The target is a protein containing a pyridoxamine 5'-phosphate oxidase N-terminal domain. Its site is formed mostly by beta strands, with small contributions from loops and a helix, and mixes nonpolar, polar and charged side chains.

The target sequence is: MTWKSNFEKGKEVVLATSSKDNIPNANIVISLGFVDDKLLVADCQMNNTIKNLKENQNICVVGGYFRIKGKVEIYSSGKYFDLCVKDNSDYKVNNAILITINDIFDLDKITSVE

The starting design, a helical minibinder of 65 residues, is: SRRRRILREILRDALRVFESRGLNGSAAQQAFDFAARQLRAEGASPEDSKDVLAELAVEMASMAS

All structures and effects on binding described here are computed predictions, not laboratory measurements. Each step makes one or two swaps in the parent sequence, meaning the best binder so far, and is compared with it.

Are Ala36Tyr in binder helix 2 and Ala54Leu in helix 3, made in a design with no reliable placement on the target, likely to hurt the interaction? Yes, they are predicted to hurt it, and both are dropped. The placement stays uncertain, so contacts cannot explain why.

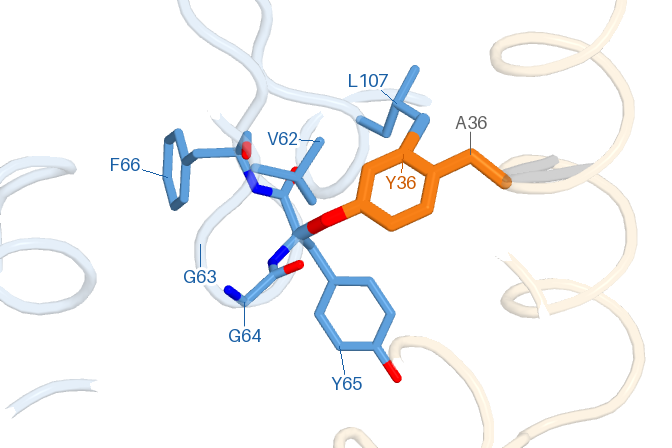
Ala36Tyr is shown with the old binder laid onto the new pose, the old side chain gray, the new one orange, and target residues including Val62, Tyr65 and Leu107 blue. In every panel, a dashed line is a polar contact in that particular model; a bond that most other predictions lack is treated as absent in the text.

True or false: Lys50Thr, at a helix 3 position whose partners are still unclear, would cost the binder some predicted binding? True, and the starting design remains the parent sequence. Neither version settles convincingly on the target, leaving the cause open.

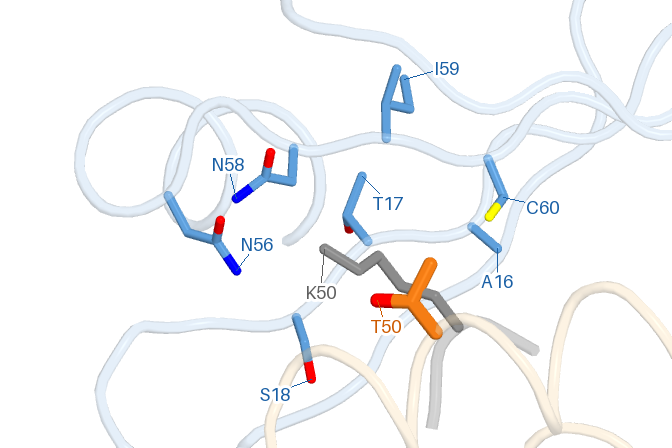
Lys50Thr is shown with target residues including Ala16, Thr17 and Asn58.

Is the binder predicted to bind better with Gly25Arg, which replaces a helix 2 glycine with no established contacts? Yes, far better, and the swap is kept. The binder now takes a definite position, with Arg25 forming a salt bridge to target Glu12 and lying against target Ile28. The charged tip and long nonpolar stem probably anchor it together, and replacing glycine may also steady the helix.

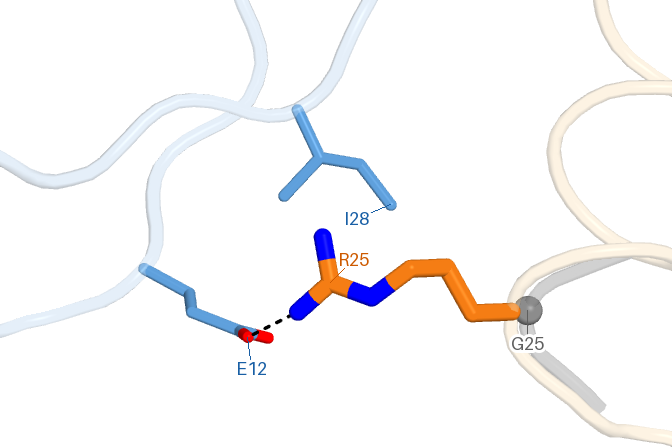
Gly25Arg is shown with target Glu12 and Ile28.

What is the best estimate for Leu53Phe, where the helix 3 leucine rests on target Pro24, Asn25 and Ala26: does it strengthen, weaken or preserve binding? It weakens predicted binding greatly, so leucine stays. The ring keeps those partners and adds target Ala16, but binder Arg8 loses target Thr111, and binder Ala44 and Ser49 lose their hydrogen bonds to target Asn22. The extra bulk may shift how the binder sits.

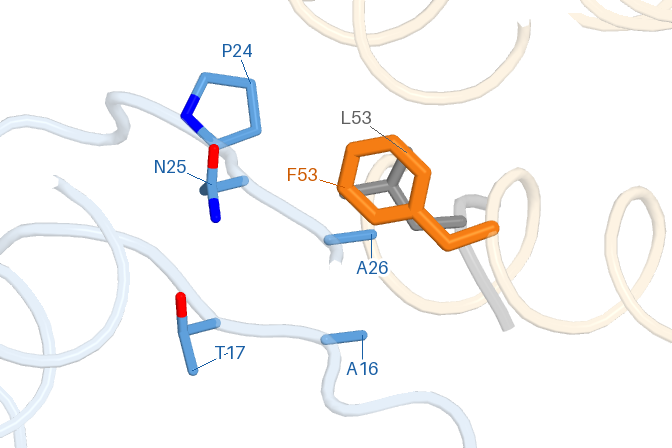
Leu53Phe is shown with target Ala16, Thr17, Pro24, Asn25 and Ala26.

Were the binder to carry Gln29Phe, replacing a helix 2 glutamine that hydrogen bonds to the backbone of target Ala26, how would it fare? Likely far worse than the parent sequence, which is retained. No dependable bound arrangement emerges. Phenylalanine cannot supply that hydrogen bond and may leave a backbone group covered but unpaired.

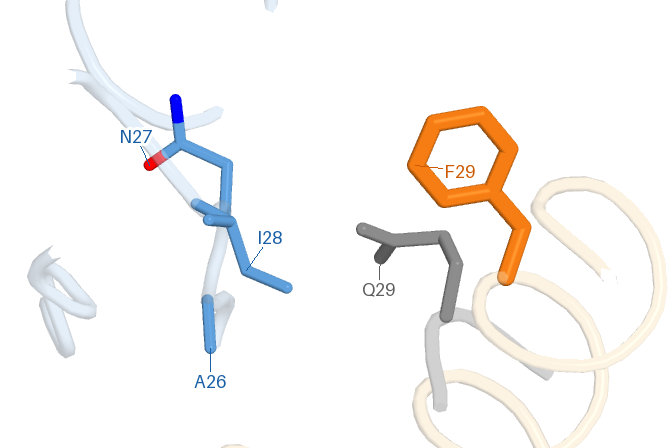
Gln29Phe is shown with target Ala26, Asn27 and Ile28.

Hypothetically, would Ala57Phe, at a helix 3 alanine touching target Val14 and Val62, make binding worse or better? Far worse in the prediction, so alanine stays. The binder loses its clear placement, perhaps because the helix lies too close to these valines to admit a ring, however well the nonpolar chemistry matches.

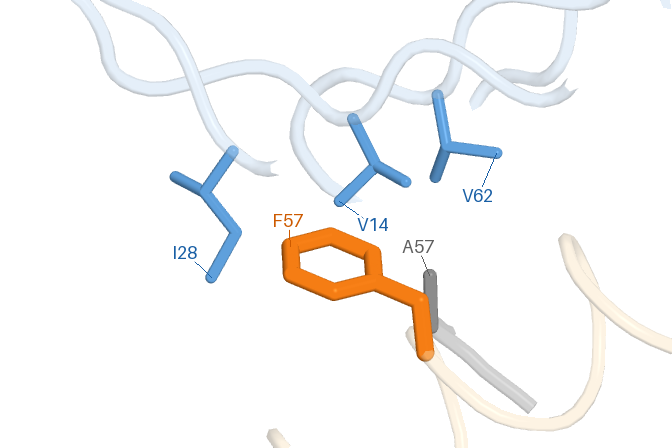
Ala57Phe is shown with target Val14, Ile28 and Val62.

Is Ala36Leu, where the helix 2 alanine sits against target Pro24, likely to hurt the interaction? Yes, it is predicted to hurt badly and is set aside. The modelled complex becomes unreliable. A tight space beside the proline would explain this, and would fit the earlier result with tyrosine here, although that came with a second swap.

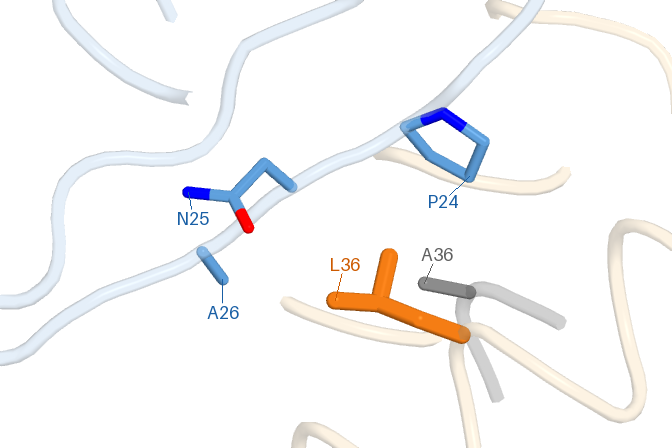
Ala36Leu is shown with target Pro24, Asn25 and Ala26.

True or false: Lys50Phe, removing a lysine that now touches target Ala16 and Thr17 and hydrogen bonds to the backbone of target Asn58, would cost some binding? False; predicted binding rises greatly, and Phe50 joins Arg25 in the parent sequence. The ring spreads over target Ala16, Thr17, Ser18, Asn58, Ile59 and Cys60. Binder Pro46 gains target Ser18 and binder Leu53 gains target Ala16. This broad, partly nonpolar patch seems to suit an aromatic ring better than a charged lysine or a short threonine. The links to target Thr111 and Asn22 disappear, as they do with Leu53Phe, so their loss alone is unlikely to explain that setback.

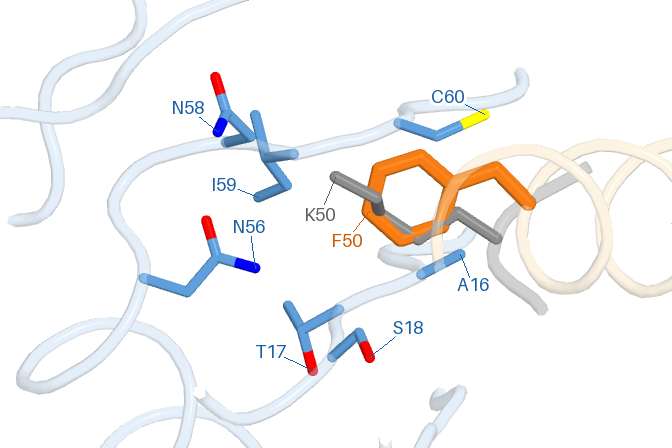
Lys50Phe is shown with target residues including Ala16, Thr17, Ser18, Asn58, Ile59 and Cys60.

Is the binder expected to bind better with Asp51Pro, at a helix 3 aspartate that forms a salt bridge with target Arg67? No, far worse, and aspartate stays. The variant finds no convincing position. Proline removes both the negative charge and the backbone hydrogen bond donor that a helix uses, and either could matter.

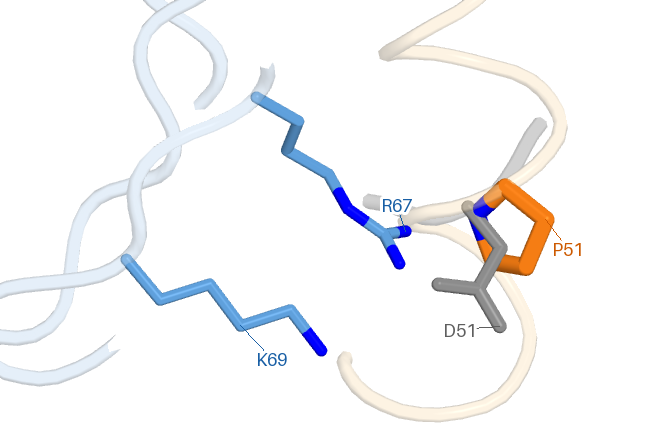
Asp51Pro is shown with target Arg67 and Lys69, the variant laid onto the earlier design's pose.

By the best estimate, does Val58Leu, where the helix 3 valine meets target Tyr65 and Leu107, strengthen, weaken or preserve binding? It sharply weakens computed binding and is discarded. With the placement now uncertain, there are no new contacts to inspect. Leucine is only one carbon larger, which suggests that shape matters here as well as nonpolar character.

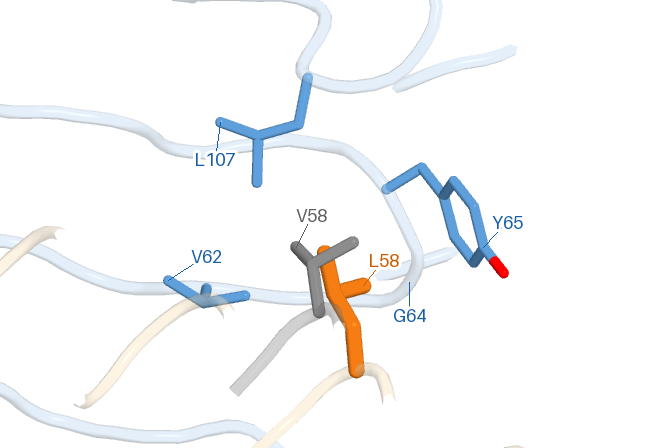
Val58Leu is shown with target Val62, Gly64, Tyr65 and Leu107.

Were the binder to carry Leu53Pro, replacing the leucine that now lies on target Ala16 and Ala26, how would it compare with the parent sequence? Likely far worse, so leucine stays again. The prediction gives no trustworthy complex. Proline probably distorts helix 3 while filling less of the space over the two alanines.

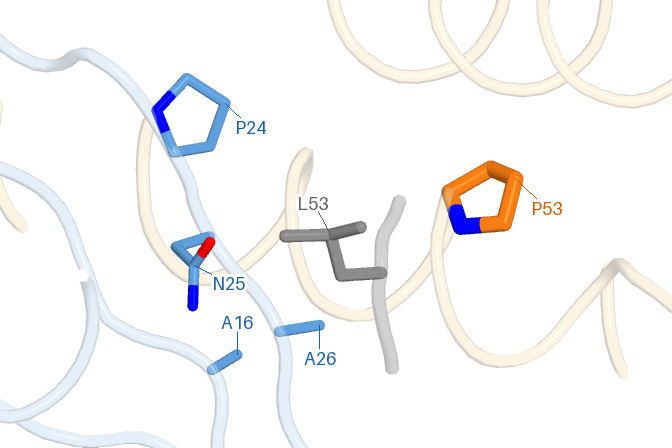
Leu53Pro is shown with target Ala16, Pro24, Asn25 and Ala26.

Suppose Phe32Trp changes the helix 2 ring covering target Val14, Ala26 and Ile28, while Val58Phe changes the valine beside target Tyr65 and Leu107: would binding be worse or better? Much worse, as modelled, and neither swap is kept. The binder no longer has a well-defined seat. Crowding is plausible, since both side chains grow and even leucine fares poorly at position 58, but the two effects cannot be separated.

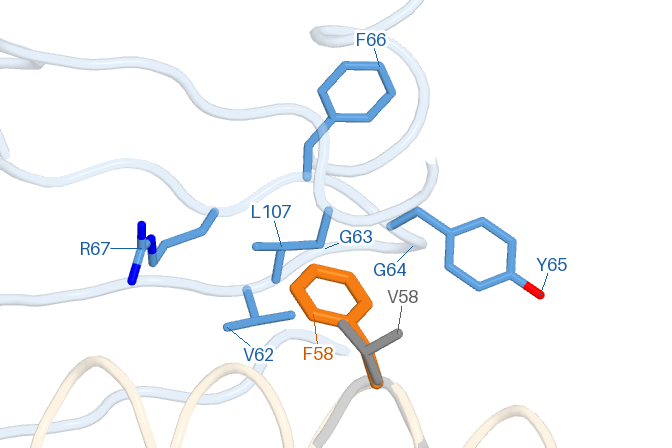
Val58Phe is shown with target residues including Val62, Tyr65 and Leu107, the variant laid onto the earlier design's pose.

Is Arg25Asn, replacing the arginine that pairs with target Glu12 and leans on target Ile28, likely to hurt the interaction? Yes, the predicted harm is large, and arginine stays. Asparagine only grazes those residues, and binder Phe50 loses touch with target Ser18. Like glycine, it apparently lacks the reach and positive charge that suit this spot.

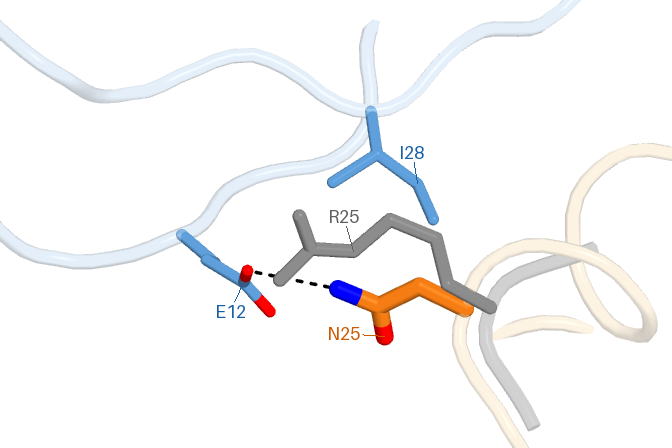
Arg25Asn is shown with target Glu12 and Ile28.

True or false: Glu55Asp, at a helix 3 position with no lasting target partner, together with Ala57Gly, at the alanine on target Val14 and Val62, would cost some binding? True, predicted binding falls, and the parent sequence stands. Asp55 gains a salt bridge to target Arg67, while Gly57 makes no consistent contact. Losing alanine's methyl group and loosening the helix may outweigh the new charge pair, though neither swap is tested alone.

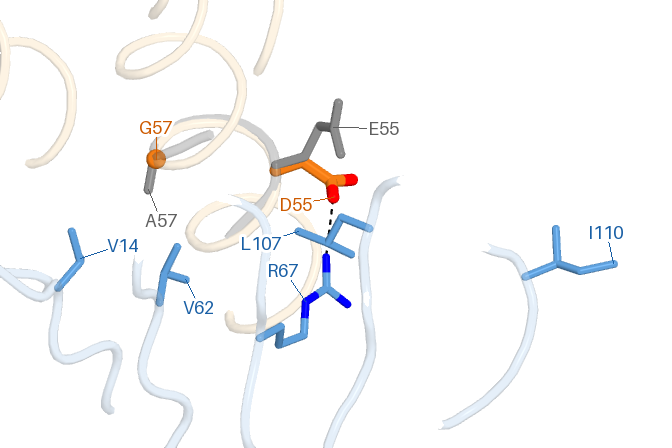
Ala57Gly and Glu55Asp are shown with target residues including Val14, Val62 and Arg67.

Is the binder predicted to bind better with Val52Ala and Ala61Arg, at two helix 3 positions that do not regularly touch the target? Yes, better, and both enter the parent sequence. Ala52 still has no steady partner, whereas Arg61 lies against target Gly64 and Tyr65. Binder Phe50 gives up target Ser18. The arginine's reach to this loop may explain the gain, but a contribution from Val52Ala cannot be excluded.

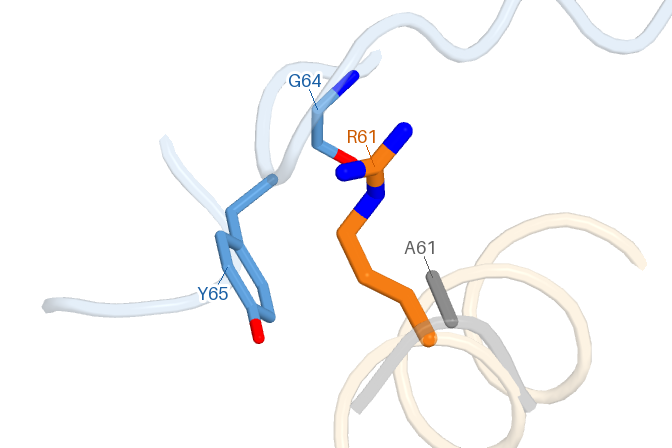
Ala61Arg is shown with target Gly64 and Tyr65.

What is the best estimate for Ser62Arg, where the helix 3 serine hydrogen bonds to target Tyr65: is binding strengthened, weakened or preserved? Roughly preserved, by this prediction, and serine is retained. Arg62 touches target Tyr65 and Thr111, hydrogen bonds to that threonine and forms a salt bridge with target Asp108. These contacts bring no clear benefit, perhaps because restraining a flexible, well-hydrated side chain has its own cost.

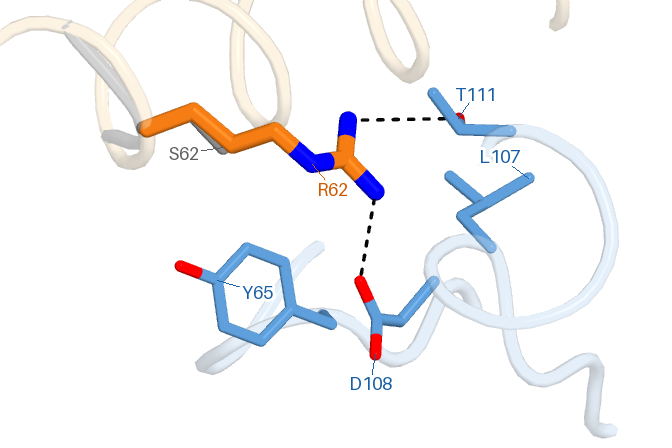
Ser62Arg is shown with target Tyr65, Leu107, Asp108 and Thr111.

Were the binder to carry Glu47Gln, at a helix 3 glutamate that forms a salt bridge with target Lys69, how would it fare? Likely worse than the parent sequence, so glutamate stays. Gln47 still reaches the lysine, but through a hydrogen bond. Since the two side chains are nearly the same size, the lost charge is the probable cause.

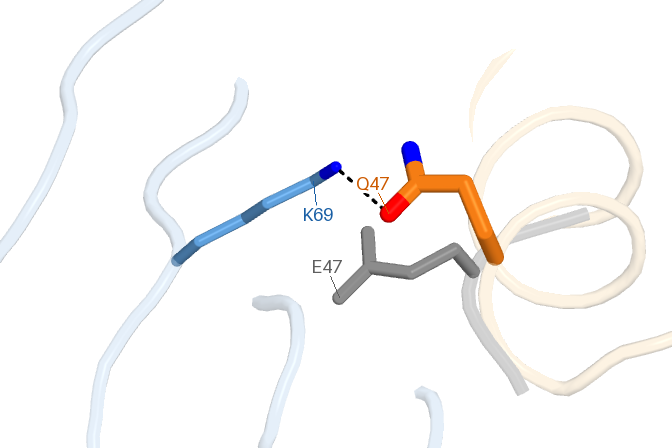
Glu47Gln is shown with target Lys69.

The best design overall carries Gly25Arg, Lys50Phe, Val52Ala and Ala61Arg. It has a confidently modelled interface and is predicted to bind far better than the start. Its sequence is: SRRRRILREILRDALRVFESRGLNRSAAQQAFDFAARQLRAEGASPEDSFDALAELAVEMRSMAS

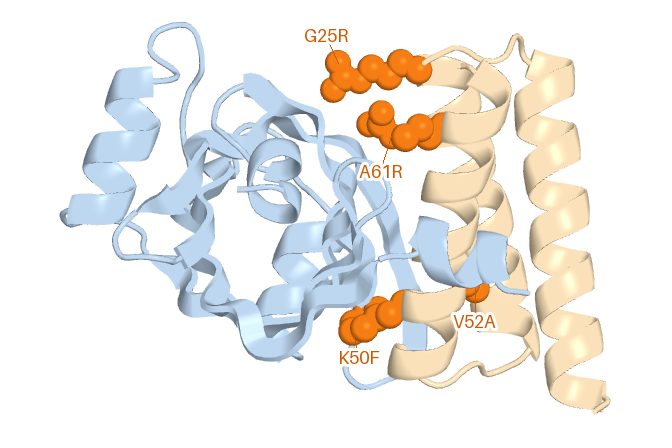
The whole final complex is shown with the target pale blue, the binder pale orange, and the side chains that differ from the start as orange spheres.

What, then, does this target want from a binder? The predictions favor an interface built on helices 2 and 3, above all with a long, positive side chain at binder position 25 for target Glu12 and Ile28, and an aromatic ring at 50 for the patch around target Ala16 and Cys60. They also favor acidic residues at 47 and 51, facing target Lys69 and Arg67, and a hydrogen-bonding glutamine at 29 for the backbone of target Ala26. Arginine at 61, beside target Tyr65, looks helpful in combination with alanine at 52, while position 62 accepts serine or arginine.

Across the nonpolar contacts, the predictions favor a close fit from binder Phe32, Leu53 and Val58, with small alanines at 36 and 57. They argue against extra bulk at 36, 53, 57 and 58, against proline at 51 or 53, and against removing the charges at 25 and 47. Tryptophan at 32, leucine at 54, aspartate at 55 and glycine at 57 are also suspect, though each appears only alongside another swap.